The binder covers a patch of its target, a MaoC-like domain-containing protein, where a stretch of strand runs into a loop rich in hydrophobic side chains. Charged residues and a histidine lie at the strand end of this surface, while neighboring loops and helices add more nonpolar groups and a pair of aspartates.

Target sequence: MTYEAGQELPPLERRIGLADMIAYAGATWDWYRLHYDPEFVARQKLPAPVVDGQVFGALLVEQIQDWLGPRCFVHKLDFSFKALVFAEETVRCEGTVTEVGDDYLVLEQRVVVVGADGGVDRVAAGPAHARVLLGTPDGPGATSGTHSGTHSASGEAGAK

Starting sequence of the 64-residue minibinder: MKPYYDMTVEELAEVLEELYDEFIEAYRAGDPMQIVLTSMSLKESGPYIMYLIMEKLEEEKEEQ

The binder's N-terminal loop lies against the target's strand residues Lys76, Asp78 and His129, and its second helix crosses the target loop around Phe81 and Leu84. Each variant is compared with the parent sequence, meaning the best design up to that point. All structures and effects described here come from computation, and none has been measured in an experiment.

## Variant 1: K43Y

K43Y, in the binder's second helix, leaves predicted binding about the same. Lys43 forms salt bridges with the target's Asp30 and Asp52, whereas tyrosine finds no lasting partner. These charge pairs may be worth little overall, as is common when water competes for them. The parent sequence keeps its lysine.

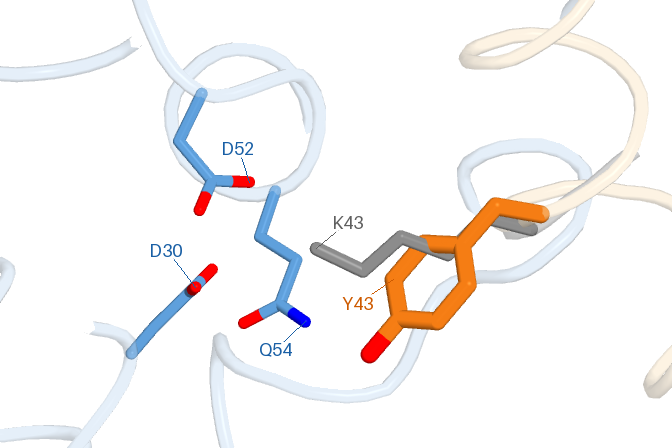
K43Y, with the old side chain in gray, the new one in orange, and the target's Asp30, Asp52 and Gln54 in blue. Only one of the repeated predictions is pictured each time, with dashes for its possible hydrogen bonds; the description keeps to bonds found in a majority of the models.

## Variant 2: Y48A

Farther along the same helix, Y48A is expected to neither help nor hurt. Tyr48 rests against the target's Asp78, and the much shorter alanine gives up that contact. The ring seems dispensable in this setting, but removing it gains nothing, so it stays.

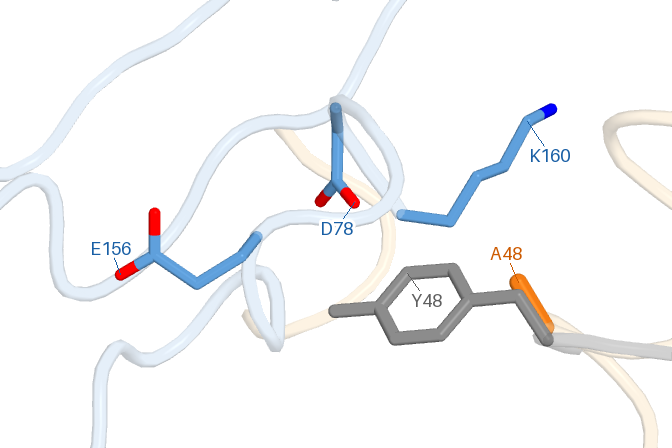
Y48A with the target's Asp78, Glu156 and Lys160.

## Variant 3: E44N

The replacement E44N, also in the second helix, makes no appreciable difference to predicted binding. Glu44 touches the target's Gln54 and Phe81 while holding a negative charge near that of Asp52. Neutral asparagine removes the repulsion but retains only the Phe81 contact, so gain and loss may cancel. It is not adopted.

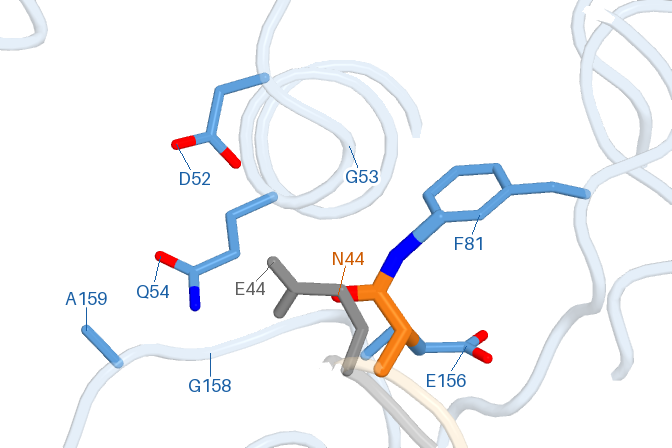
E44N among the target's Asp52, Gly53, Gln54 and Phe81.

## Variant 4: P3A

With P3A in its N-terminal loop, the design is a better predicted binder. Proline and alanine both lie against the target's His129, so the contacts at this position do not explain the gain. Possibly a backbone freed from the proline ring settles more easily along the target's strands. Ala3 enters the parent sequence.

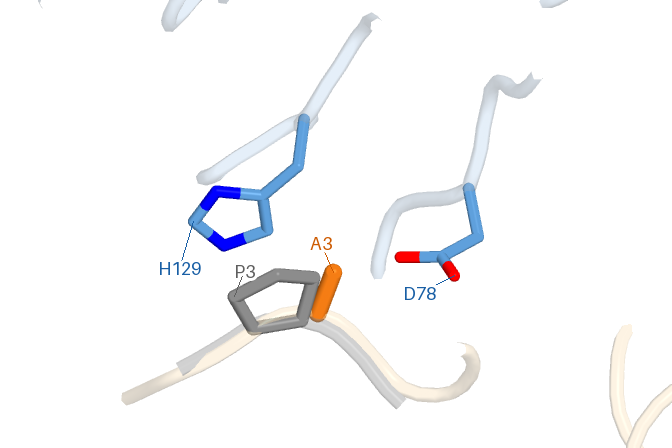
P3A beside the target's Asp78 and His129.

## Variant 5: Y5W

Y5W enlarges a ring in the same loop and has little effect on predicted binding. In the parent sequence, Tyr5 contacts the target's Lys76, Asp78 and His129 and makes a backbone hydrogen bond to Asp78. Tryptophan reaches the target's Leu77 and Ala130 as well, but lacks that bond. The site evidently has room for a larger ring without rewarding it, and Tyr5 remains.

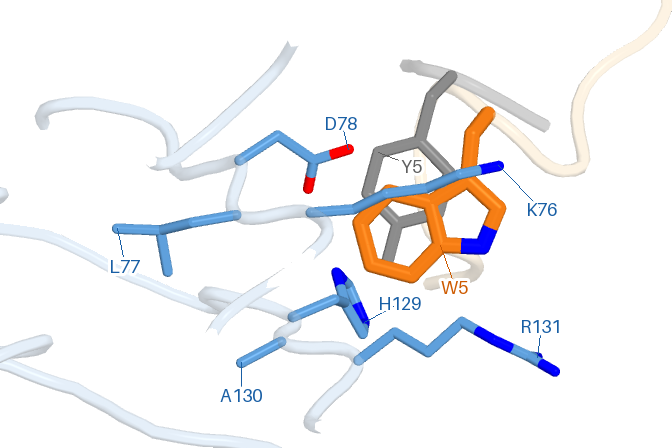
Y5W against target residues Lys76 to Asp78 and His129 to Arg131.

## Variant 6: Y48L

Y48L gives a predicted binder on a par with the parent sequence. Leucine takes over the tyrosine's contact with the target's Asp78. Elsewhere in the second helix, Ser45 gains a hydrogen bond to the backbone of the target's Phe79, and Met33 loses touch with the target's Leu84. The trade appears even and is not carried forward.

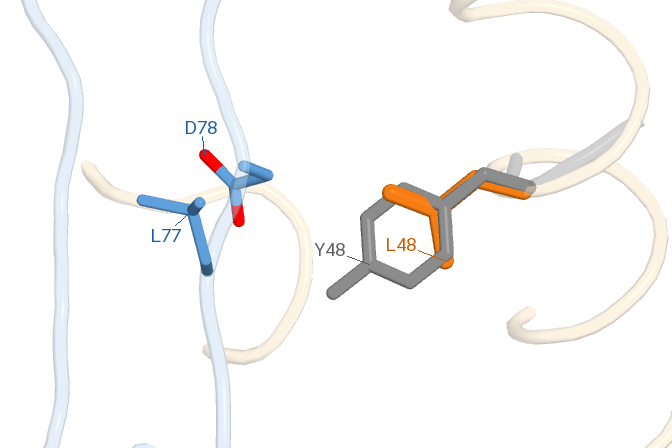
Y48L near the target's Leu77 and Asp78, with the old binder superimposed on the new pose.

## Variant 7: L37F

Predicted binding holds steady after L37F, in the second helix. Either side chain sits on the target loop from Phe81 to Leu84. The binder's Ser41 now meets the target's Phe81, and its Glu44 hydrogen bonds to the target backbone at Gly53 and Gln54, while its Met33 leaves Leu84. Leucine seems to cover this largely nonpolar surface well enough already, and it is retained.

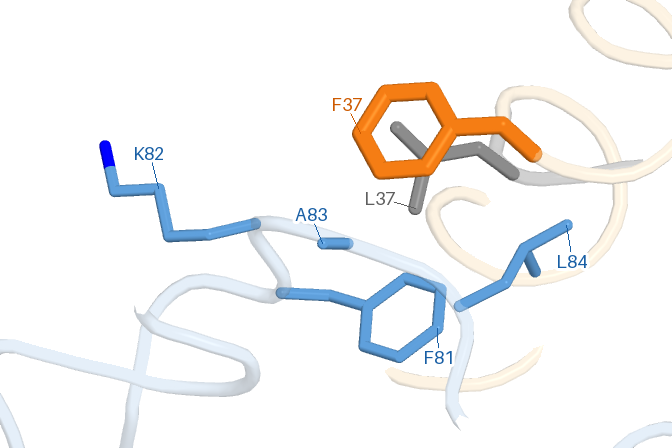
L37F over the target's Phe81, Lys82, Ala83 and Leu84.

## Variant 8: Y5F+P32I+Y48K

Together, Y5F+P32I+Y48K are expected to be roughly neutral. In the binder's loop, Phe5 keeps tyrosine's neighbors but not its backbone hydrogen bond. In the second helix, Ile32 meets the target's Leu46 where proline only grazed Gln44, and Val36 picks up the target's Val50. The binder's Lys48 leaves the target's Asp78 and merely brushes Leu77. Opposing effects could be hidden in this combination, and none of it is kept.

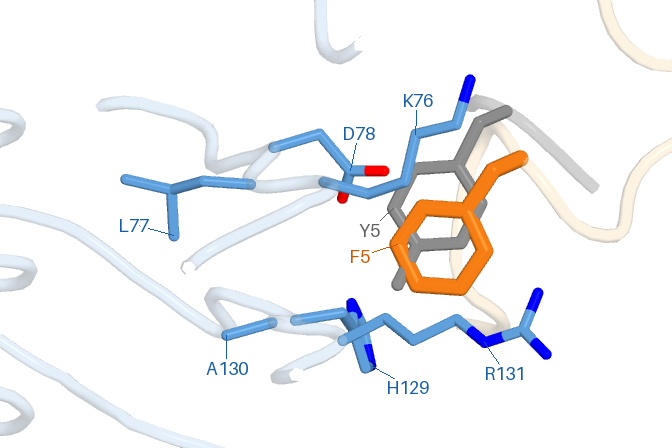
Y5F with the target's Lys76, Asp78 and His129.

## Variant 9: Y5R+K43M+Y48F

Together, Y5R+K43M+Y48F are predicted to impair binding severely. In the parent sequence, Tyr5 and Tyr48 lie on the target's strands and Lys43 pairs with its aspartates. The variant cannot be placed reliably, so its contacts are unknown. Arginine near the target's positive Lys76 is a plausible culprit, since binder positions 43 and 48 tolerate other replacements, but this variant does not isolate it. The parent sequence stands.

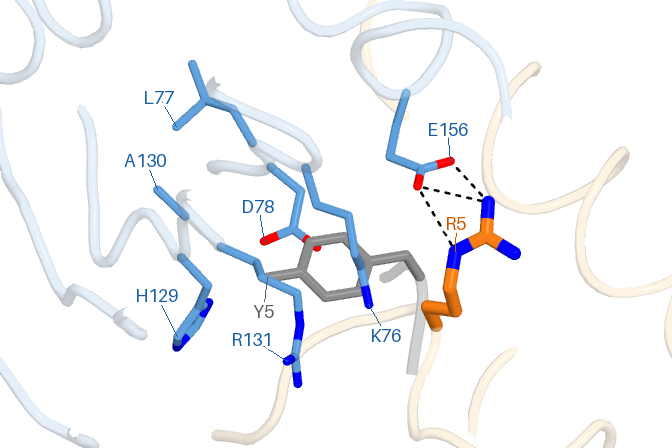
Y5R shown with the target's Lys76, Asp78, His129 and Arg131.

## Variant 10: Y5Q

Y5Q on its own yields a poorer predicted binder and is set aside. The pose is again too uncertain to assign contacts. A flexible, polar glutamine probably cannot reproduce the broad, flat surface that the binder's Tyr5 offers to the target's Lys76, Asp78 and His129.

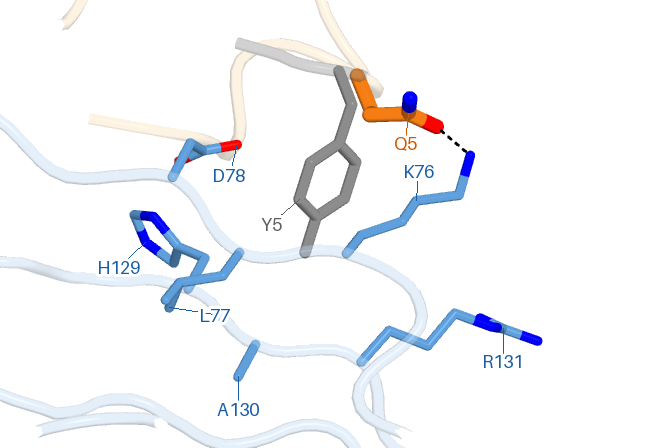
Y5Q alongside the target's Lys76, Asp78 and His129.

## Variant 11: A3G

A3G, which removes a methyl group from the N-terminal loop, is expected to hurt. Alanine rests on the target's His129, whereas glycine only skims His129 and Asp78, and the binder's Tyr5 also stops packing against Asp78. Taken with P3A, this suggests that position 3 benefits from having a side chain, and from a backbone freer than proline's but less loose than glycine's. Ala3 stays.

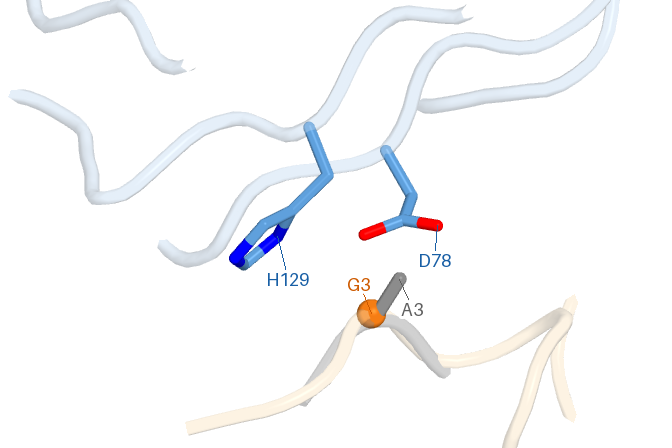
A3G next to the target's Asp78 and His129.

## Variant 12: Y5M

The loop replacement Y5M is predicted to impair binding. Methionine preserves the backbone hydrogen bond to the target's Asp78 and the contacts with Lys76 and His129, but no longer packs against Asp78. Tryptophan loses that bond at no clear cost, so an aromatic shape seems to matter more here than the bond does. The parent sequence is unchanged.

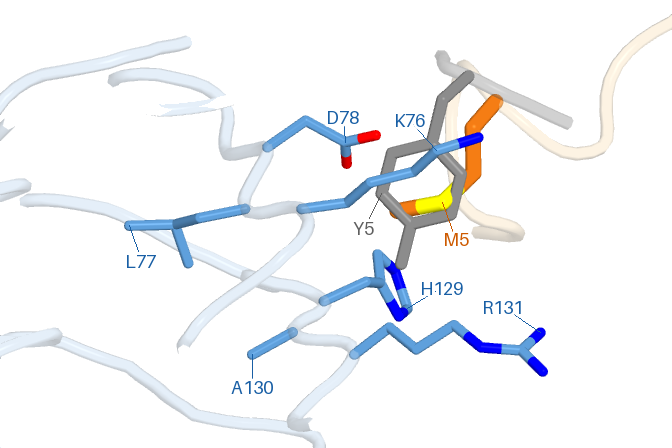
Y5M facing the target's Lys76, Asp78 and His129.

## Variant 13: S45I

In the second helix, S45I is predicted to improve binding. Serine hardly reaches the target's Phe79, while isoleucine settles against the target's Phe81. Covering that hydrophobic residue probably outweighs the accompanying losses: the contact between binder Met33 and target Leu84, and the salt bridge between binder Lys43 and target Asp52. Ile45 joins Ala3 in the parent sequence.

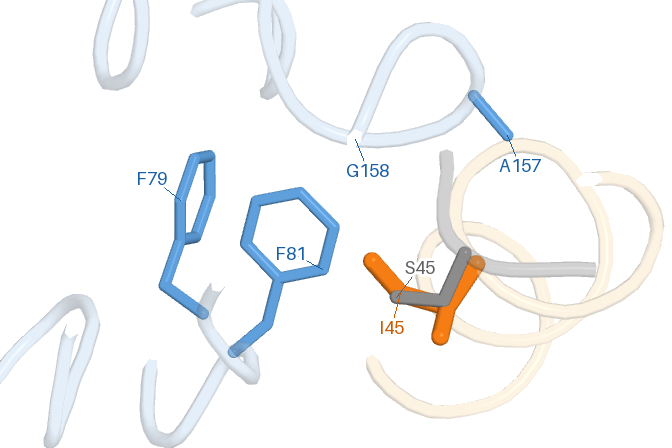
S45I near the target's Phe79 and Phe81.

## Variant 14: P47L

P47L, two residues along the helix, makes a much poorer predicted binder. Neither proline nor leucine has a persistent contact with the target, so the effect looks indirect. The binder's Ile45 comes off the target's Phe81, and its Tyr48 loses a hydrogen bond to the target's Asp78. Binder Met33 regains target Leu84 and binder Glu44 moves away from target Asp52, without making up the difference. Pro47 may shape the helix so that its neighbors meet the target, and it is kept.

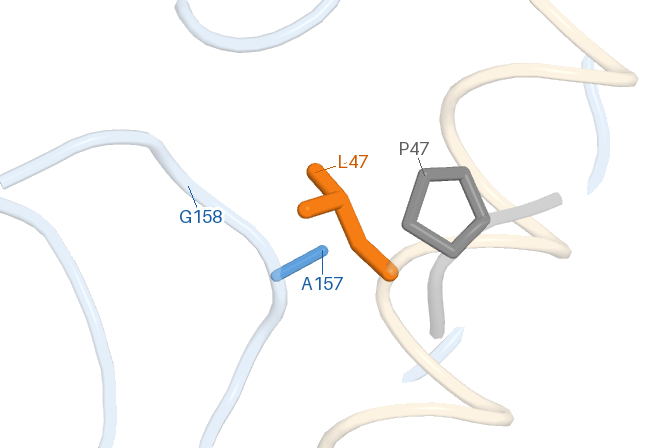
P47L with the target's Ala157 and Gly158.

## Variant 15: M1S+M33Y+E44D

The combination M1S+M33Y+E44D is expected to help. At the binder's N-terminus, Ser1 hydrogen bonds to the target's His129, where Met1 had a backbone hydrogen bond. In the second helix, Tyr33 keeps methionine's contacts with the target's Leu46 and Phe86, adds Leu84, and hydrogen bonds to that residue's backbone.

The binder's Asp44 still touches the target's Gln54 and Phe81 and remains near the like-charged Asp52, but now hydrogen bonds to Gln54. Adding polar bonds while preserving packing could explain the gain, although no single replacement can be credited. All three pass into the parent sequence.

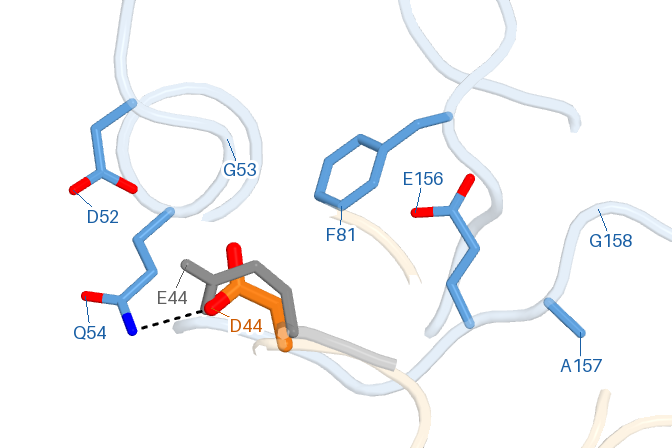
E44D surrounded by the target's Asp52, Gly53, Gln54 and Phe81.

## Variant 16: E18D

E18D, in the binder's first helix, leaves predicted binding essentially where it is. Neither side chain engages the target consistently, and the charge is conserved, so there is little reason for the interface to respond. Glu18 is retained.

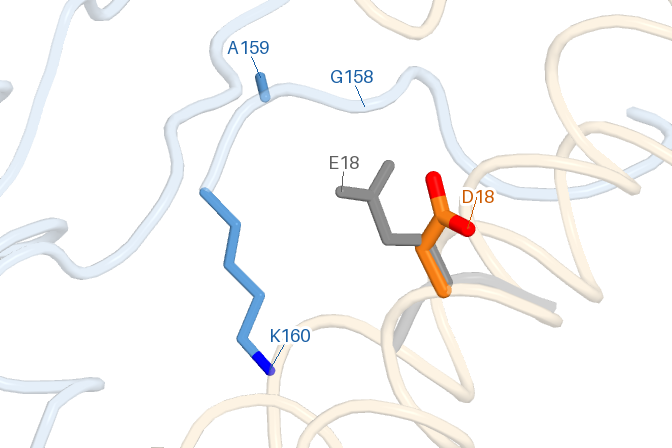
E18D with the target's Gly158, Ala159 and Lys160.

## Variant 17: Y5I

Back in the N-terminal loop, Y5I is expected to hurt a great deal. Isoleucine holds on to the target's Lys76 alone, losing His129 and both the packing and the backbone hydrogen bond at Asp78. The binder's Tyr48 loses its hydrogen bond to Asp78 too. A short, branched side chain seems unable to span these strands as a ring does, so Tyr5 stays.

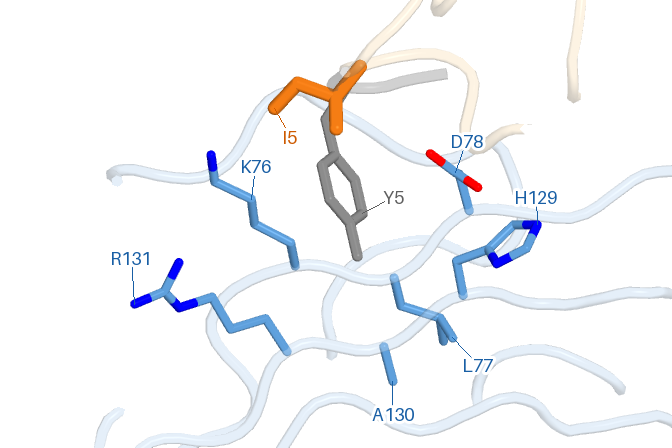
Y5I beside the target's Lys76, Asp78 and His129.

## Variant 18: I45D

With I45D in the second helix, the design is a far poorer predicted binder. Isoleucine's contact with the target's Phe81 gives way to glancing contacts with Phe79 and Ser80. The binder's Asp44 also parts from the target's Gln54, and its Tyr48 no longer hydrogen bonds to the target's Asp78. A carboxylate is costly to strip of water, which likely makes it a poor partner for this hydrophobic spot. Ile45 remains.

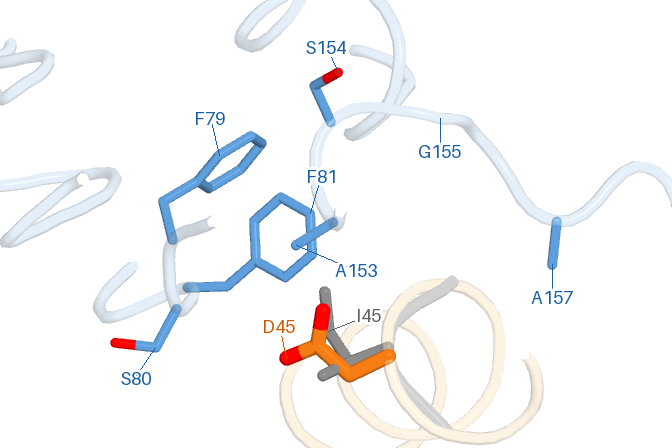
I45D near the target's Phe79, Ser80 and Phe81.

## What the predictions favor

The best design is variant 15, which carries M1S+P3A+M33Y+E44D+S45I relative to the start. It is a far better predicted binder than the starting design, and its interface is modelled with confidence.

Final sequence: SKAYYDMTVEELAEVLEELYDEFIEAYRAGDPYQIVLTSMSLKDIGPYIMYLIMEKLEEEKEEQ

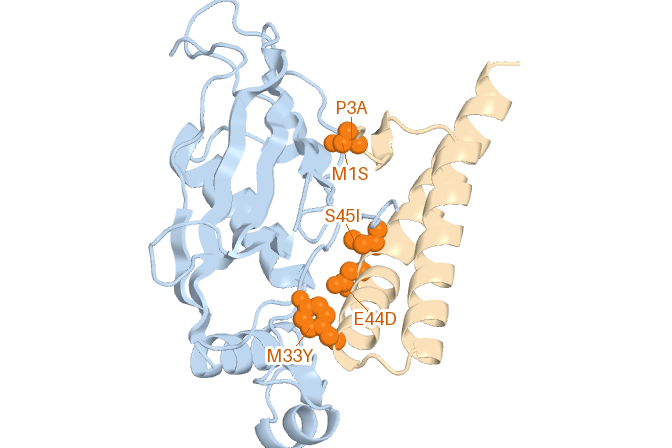
The final complex, with the target in pale blue, the binder in pale orange, and side chains that differ from the start as orange spheres.

Along the target's strands, the predictions favor a binder loop with alanine at position 3, against the target's His129, and an aromatic residue at position 5, spanning the target's Lys76, Asp78 and His129. Tyrosine and tryptophan serve about equally, and phenylalanine is tolerated in combination. The binder's Tyr4, never varied, adds a backbone hydrogen bond to Asp78.

Over the target's hydrophobic loop, they favor a largely nonpolar helix face. The clearest case is isoleucine at binder position 45, against the target's Phe81. The binder's Val36 and Met40, both untested, and leucine or phenylalanine at position 37 complete that face. Its Tyr33, Asp44 and Ser1 are favored as a group, each making a hydrogen bond, while positions 43 and 48 tolerate the single replacements tried.

The predictions argue against glycine at binder position 3, glutamine, methionine or isoleucine at position 5, and aspartate at position 45. They also favor keeping Pro47 over leucine, since this residue appears to support the interface without being part of it.